# Side-chain chemistry at a minibinder interface with corrinoid adenosyltransferase

This site on the corrinoid adenosyltransferase of Deferribacterales mixes nonpolar and charged side chains across a set of helices and an adjoining loop. A binder has to cover the nonpolar surface without stripping water from charges that it cannot pair. The starting design is an 84-residue minibinder. All structures and outcomes here are computed predictions, plausible but unverified by experiment.

Target sequence: MSVTTKGGDKGKTSLYSGQRVSKDDIRIETVGTGDELVSNLGELKFFVPDYKGTIDRVQKNLFVVNAHCADMDGGRYDVAEEETDFLESFIKEGEKRLDLKGFILPSENRSAAKADVCRTVCRRFERRLISLSACANVSPAVLKYINRLSDFLYIMARLVGKEND

Starting binder sequence: MRATLTFADTGNELIVYEDENGELVPDEDSLADFDRLDAYFAQAALFANPEEVTIELDDGSEPTPEEAEEIADAAGFAGLARLL

The two are predicted to dock like this:
């Protein structure tokens, strides 16, 4: 079993598995991180039921992002600009409610902690997307959406951290 | 209620029906016909390209927009997500 292939060196490792049809490790890791984020958001919904509809919408967009990443030919699936606009509106409204002039403490309850976990997974997902973009077509709309999603989760964590659970 | 979702891009069919508790659940045999890549594309179509998904109710009626959304949510969250 050889781990070295001459025709497969674009995927370098073909990935030490010895399989010619082995998928791009970066692509698999990226999609898996997106799936992980969807699952963490699923758990978050139990802690913050008032935001269930908003989180459902985010999860639906993450299904689209994951399909975008899985699409080796590119271009079939992309995130609509209105979905990023939705995140930006949520952030703006949350900033008004939080009075960000005051010091904001780290997550102090389970709801805020869970939202912060989602945020850190989202930040890892963004880094995987950037890595993927070096070797595949990753839409600027997807990158923008995921960047804003981490800000959205930051605001949500603070909103729910100030509320009684 | 029983609905069949047909995904034009992949050719897959997924059946969703109301169980004895009133919950919309996927038919396991139809779900098992998806490979993982098709599941990603089907899930994206449900929420981003609905014109590529046909939803047919068993009684021949067209679903209301609310029914269609409920069926798509069950197909995506309760069904296709299990394959990912």
């Amino acid at each position: 079993m050889s781990v070295t292939t001459k025709g497969g060196d674009k995927g370098k490792t073909s990935l030490y598995s010895g399989q010619r049809v082995s998928k791009d490790d970066i692509r698999i890791e990226t999609v898996g991180t997106g799936d992980e984020l969807v699952s963490n958001l699923g758990e978050l919904k139990f802690f913050v039921p008032d935001y269930k509809g908003t989180i459902d919408r985010v999860q639906k967009n993450l299904f689209v992002v994951n399909a975008h990443c899985a699409d080796m030919d590119g271009g079939r699936y992309d995130v609509a600009e209105e979905e990023t606009d939705f995140l930006e509106s949520f952030i703006k409204e949350g900033e008004k409610r939080l009075d960000l002039k005051g010091f904001i403490l780290p997550s102090e309850n389970r709801s805020a902690a869970k939202a912060d976990v989602c945020r850190t997974v989202c930040r890892r997902f963004e880094r995987r997307l950037i890595s993927l973009s070096a070797c595949a077509n990753v839409s600027p709309a997807v990158l923008k959406y995921i960047n804003r999603l981490s800000d959205f989760l930051y605001i949500m964590a603070r909103l729910v951290g100030k509320e009684n659970d | 209620m029983r609905a069949t979702l047909t995904f034009a891009d992949t050719g897959n069919e997924l059946i969703v029906y109301e169980d004895e508790n009133g919950e919309l659940v996927p038919d396991e045999d139809s779900l098992a016909d998806f490979d993982r890549l098709d599941a990603y594309f089907a899930q994206a179509a449900l929420f981003a390209n609905p014109e590529e998904v046909t939803i047919e109710l068993d009684d021949g009626s067209e679903p209301t927009p609310e029914e269609a959304e409920e069926i798509a949510d069950a197909a995506g969250f309760a069904g296709l997500a299990r394959l990912l």

Each variant is made from, and compared with, the best design so far, called the baseline. All changes are in the binder.

## Helix 2 and the target's helix-loop junction

F41M/A44E alters two residues of binder helix 2. F41 lies against target D71, R76 and Y77, with a backbone hydrogen bond to Y77, while A44 touches target V64 and Y77. If tested, this variant should come out far behind the baseline. No reliable bound arrangement emerges. Loss of the ring, a charge beside nonpolar surface, or both could be responsible.

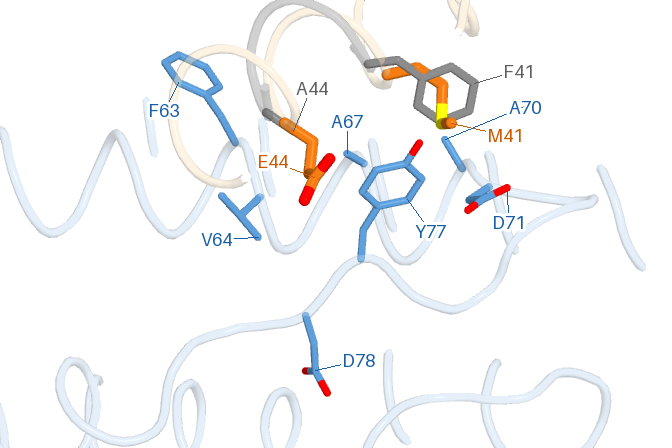
F41M/A44E, with old side chains in gray, new ones in orange, and target residues including V64, D71 and Y77 in blue. The close-ups each come from a single predicted structure, whose polar contacts are dashed; the discussion ignores those that don't recur across predictions.

L37V/Y40F shortens L37, which touches target A70, and removes the hydroxyl of Y40, a helix 2 neighbour that contacts target V31, D35, N66 and A70 and hydrogen-bonds to that aspartate. The model indicates impaired binding, and the binder's placement is uncertain. Valine may fall short of its partner, or a wholly nonpolar ring may sit poorly beside the carboxylate.

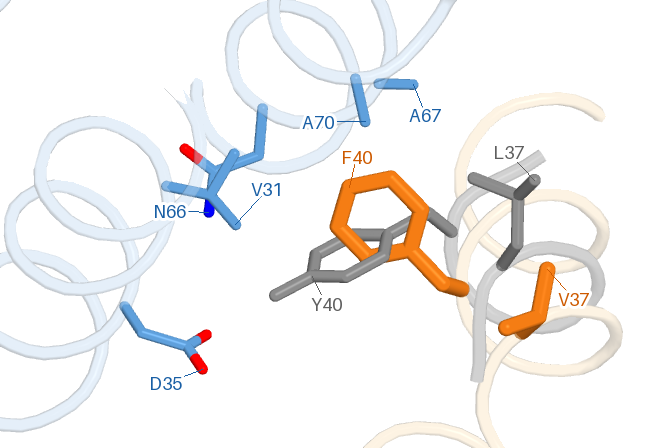
L37V/Y40F with target V31, D35, N66, A67 and A70.

A44I enlarges the methyl side chain that faces target V64 and Y77. With this change alone, the target is predicted to be engaged far worse than by the baseline. The complex is poorly defined, probably because a branched side chain does not fit where helix 2 approaches the target so closely.

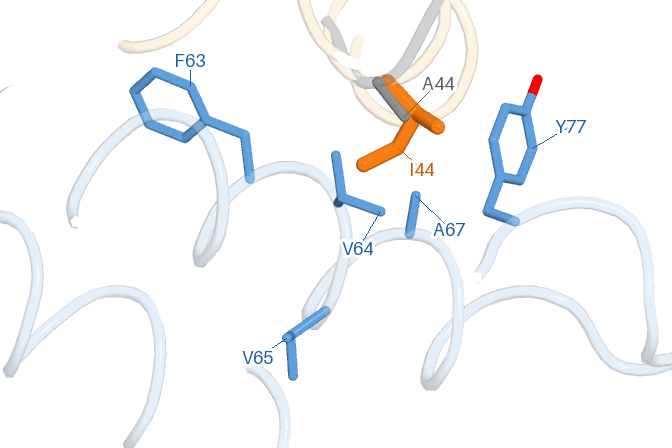
A44I superimposed on the baseline pose, near target F63, V64 and Y77.

F41A removes the ring that rests on target D71, R76 and Y77. In a test, it should fall far behind the baseline. The model finds no convincing way to seat this binder. Since the change stands alone, the phenyl ring appears to be an important support against the target loop.

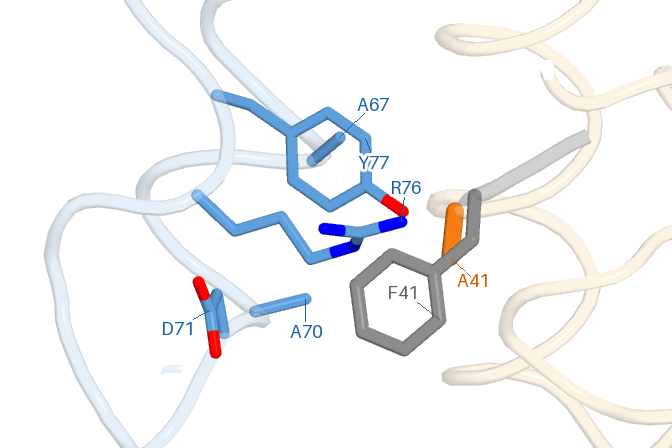
F41A with target A67, A70, D71, R76 and Y77.

## Helices 2 and 3 across the target's helical face

A48K/F77Y changes A48 in helix 2, which touches target V64, and F77 in helix 3, which lies over target Q59, K60 and F63. Computed binding is greatly impaired, with no dependable complex to inspect. Both changes add size and polarity to packing contacts, and either could be costly to bury.

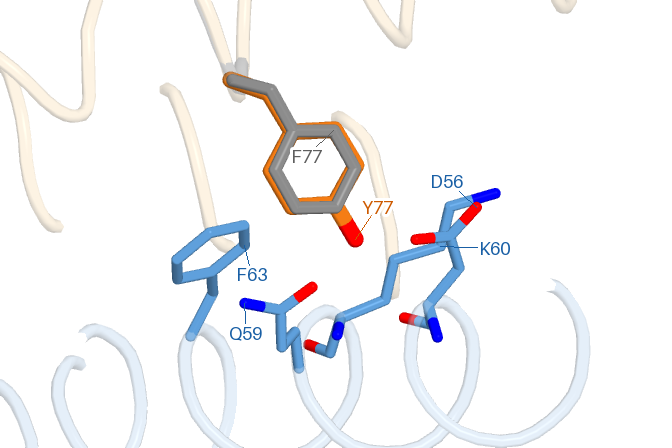
F77Y overlaid on the baseline pose, with target D56, Q59, K60 and F63.

Y40D/Q43I replaces the tyrosine that spans target V31, D35, N66 and A70, and the helix 2 glutamine that touches target F63. With both in place, the target is expected to be engaged about as well as by the baseline, which is retained. Binder D40 only grazes target A67, while I43 and now also binder L84 contact target F63. Better nonpolar packing may offset the lost tyrosine contacts, or those contacts may contribute little.

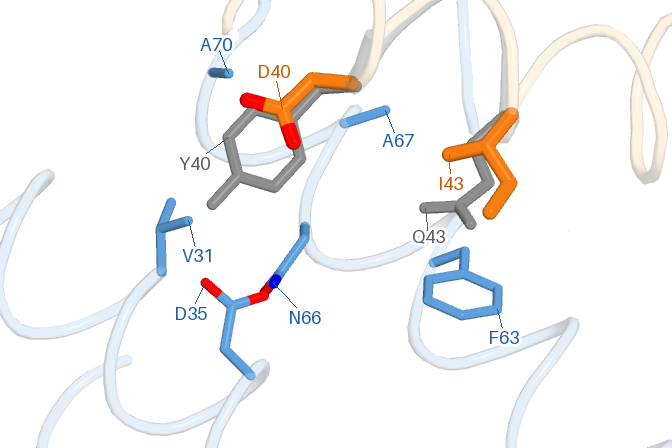
Y40D/Q43I with target residues including D35, F63 and A67.

F41V/L84Y exchanges the ring against target D71, R76 and Y77 for a small branched group, and enlarges the binder's terminal L84, which only brushes target D35. If tested, it should trail the baseline by a wide margin. Its contacts cannot be assigned reliably. The result agrees with F41A in suggesting a need for the ring, although L84Y may contribute.

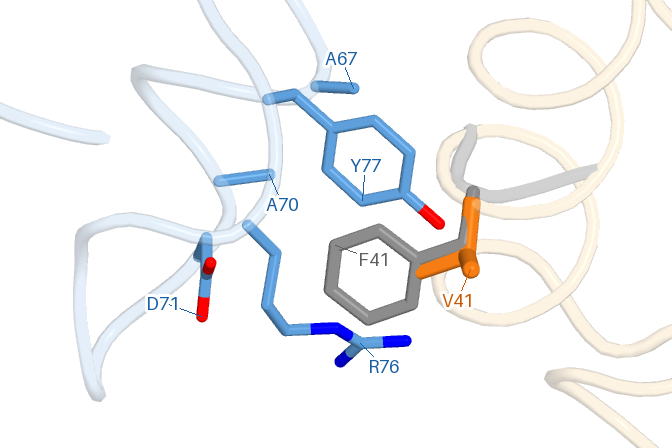
F41V placed on the baseline pose, beside target A67, A70, D71, R76 and Y77.

Q43D/F47Y alters successive turns of helix 2, where Q43 touches target F63 and F47 covers target K60 and F63. The model reports severely impaired binding and no settled placement. A carboxylate beside the target's aromatic ring, or a hydroxyl without room or a partner, could explain this.

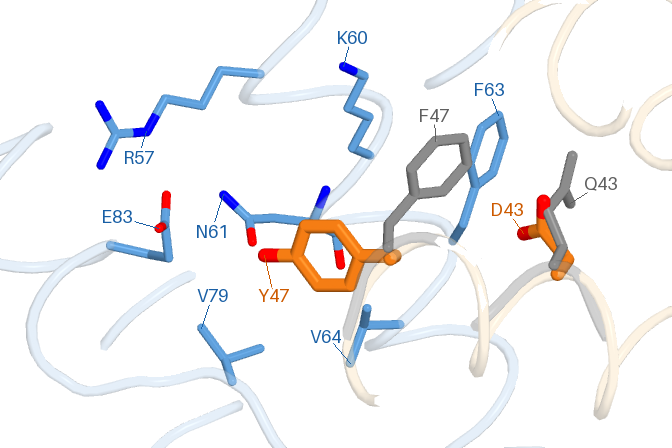
Q43D/F47Y superimposed on the baseline pose, with target residues including K60, F63 and V64.

A42L/F47T enlarges A42, a helix 2 residue with no persistent target contact, and removes the F47 ring from target K60 and F63. With this pair in place, predicted engagement is far worse than the baseline's, and the bound geometry is unresolved. Threonine probably covers too little surface, but an effect of L42 on the binder's fold cannot be excluded.

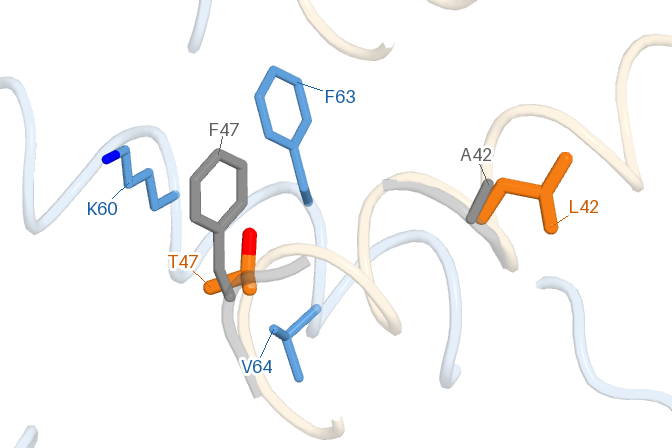
A42L/F47T with target K60, F63 and V64.

Q43L/L84N makes the residue against target F63 nonpolar and puts an amide at the terminus, where leucine skims target D35. If tested, it should come out ahead of the baseline, and both changes are carried forward. L43 keeps the contact with target F63, binder A81 joins it there, and N84 settles against target D35. Leucine plausibly suits the aromatic surface better than glutamine, and asparagine may suit the acid, but their contributions are not separated.

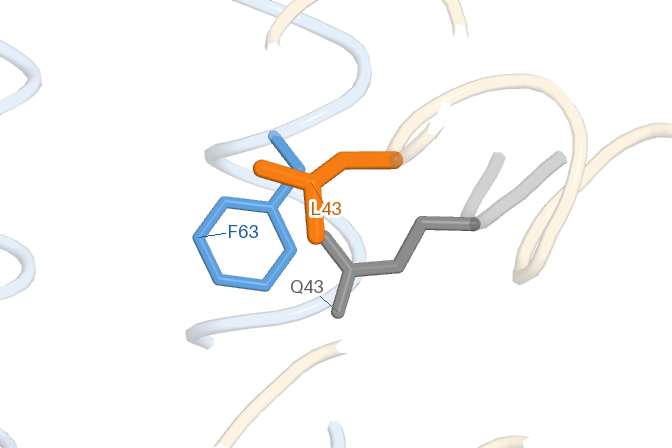
Q43L with target F63.

A48L/F77L changes A48, now only in glancing contact with target V64, and F77, which covers target D56, Q59, K60 and F63. Modelled binding is greatly impaired relative to the new baseline, and no trustworthy complex results. Nonpolar character alone seems insufficient: leucine may be too large at position 48 or a poor substitute for a flat ring at position 77.

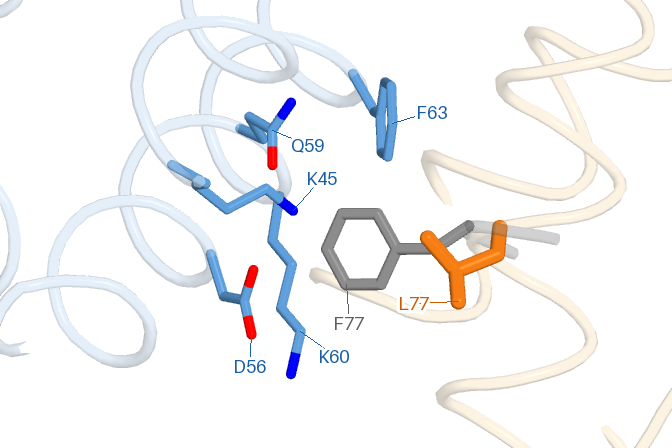
F77L overlaid on the baseline pose, with target K45, D56, Q59, K60 and F63.

## Binder loops and the surface around target K60

D35N neutralizes the binder's own D35, a loop residue that makes no lasting contact with the target. With asparagine there, the target is predicted to be engaged far worse than by the baseline. The binder has no well-defined placement, and interface contacts do not explain the loss. The aspartate might help organize the loop leading into helix 2.

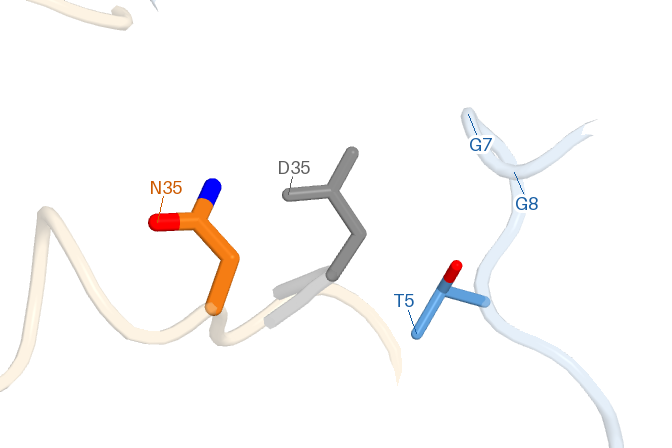
Binder D35N placed on the baseline pose, with target T5, G7 and G8.

F47D substitutes a carboxylate for the ring lying on target K60 and F63. A test should place it far behind the baseline. No reliable complex is obtained, even though aspartate could in principle pair with lysine. Together with the tyrosine and threonine variants, this suggests that position 47 needs a nonpolar ring against the lysine's hydrocarbon stem and the neighbouring phenylalanine.

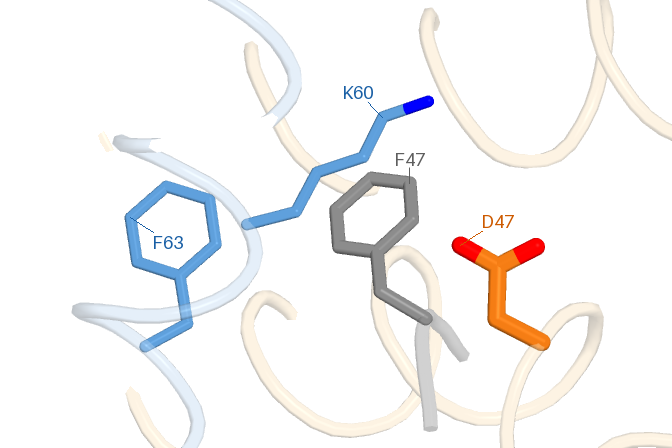
F47D superimposed on the baseline pose, with target K60 and F63.

D9E lengthens a binder loop residue that forms a salt bridge with target R76 and a hydrogen bond with target Y77. The model indicates improved binding, and the change joins the baseline. E9 makes the same interactions, so the contacts alone do not account for the gain. The extra methylene may let the carboxylate reach its partners with less strain.

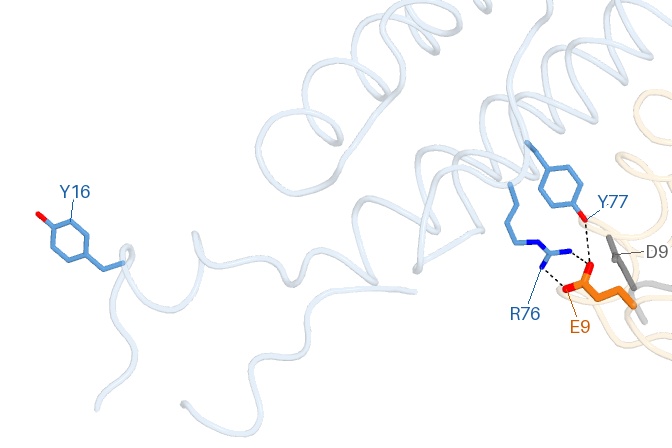
D9E with target Y16, R76 and Y77.

E69A/D73S removes two acids from helix 3. E69 lightly touches target K60, while D73 forms a salt bridge with that lysine but also lies near the like charge of target D56. With both replaced, expected engagement is far worse than the baseline's, and the binding geometry is uncertain. Losing charge pairing with the lysine probably outweighs any relief of repulsion, although neither change is examined alone.

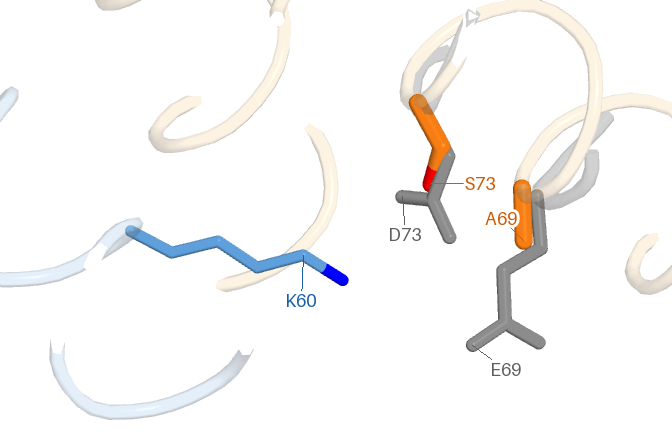
E69A/D73S overlaid on the baseline pose, with target K60.

## The edge of the site at target D35

Y40R/N84L changes both binder residues that hydrogen-bond to target D35 in the baseline, where Y40 also touches target V31 and N66. If tested, this variant should come out ahead, and it becomes the baseline. R40 forms a salt bridge with target D35 and lies against target A67, while the restored L84 has no stable target contact. Elsewhere, binder F41, A48 and N49 gain packing against target A67, V64 and Y77, respectively. An ion pair in place of neutral hydrogen bonds is a plausible reason, but the variant does not isolate it from the terminal change.

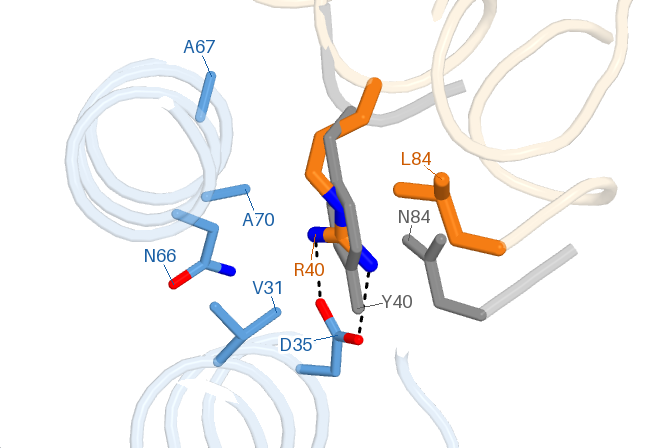
Y40R/N84L with target V31, D35, N66, A67 and A70.

## The interface as a whole

The best design overall carries D9E/Y40R/Q43L, with position 84 back at its original leucine. It is predicted to bind far better than the starting design, and its interface is modelled with confidence.

Final binder sequence: MRATLTFAETGNELIVYEDENGELVPDEDSLADFDRLDARFALAALFANPEEVTIELDDGSEPTPEEAEEIADAAGFAGLARLL

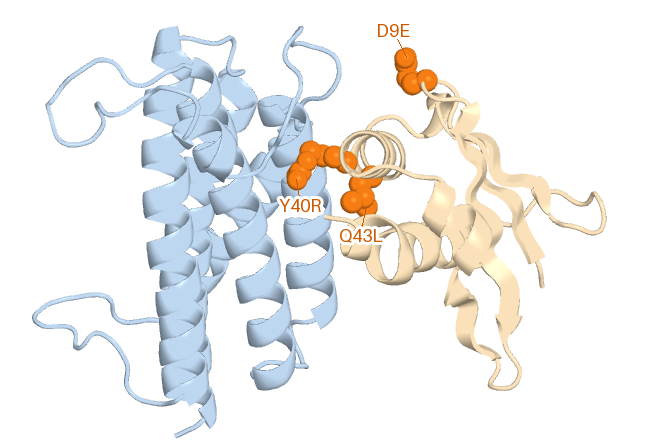
The final complex, with the target in pale blue, the binder in pale orange and side chains that differ from the start as orange spheres.

The predictions favor a nonpolar cluster around target F63, supplied by binder L43, F47, F77 and A81, together with a phenylalanine at binder position 41 against target A67, A70, D71 and Y77. They also favor alanine at positions 44 and 48, where helix 2 passes close to target Y77 and V64. Single changes support the preferences at 41, 44 and 47, whereas those at 43, 48 and 77 rest on paired changes.

Around this core, the predictions favor complementary charges: arginine at binder position 40 for target D35, and aspartate at 73 for target K60. Glutamate is preferred to aspartate at position 9, although its salt bridge with target R76 is not among the final model's contacts. The changes to avoid, on the same computed evidence, are shrinking the three phenylalanines or making them polar, enlarging the two close-packed alanines, removing the acids near target K60, and neutralizing the binder's own D35, which appears to matter without a steady contact to the target.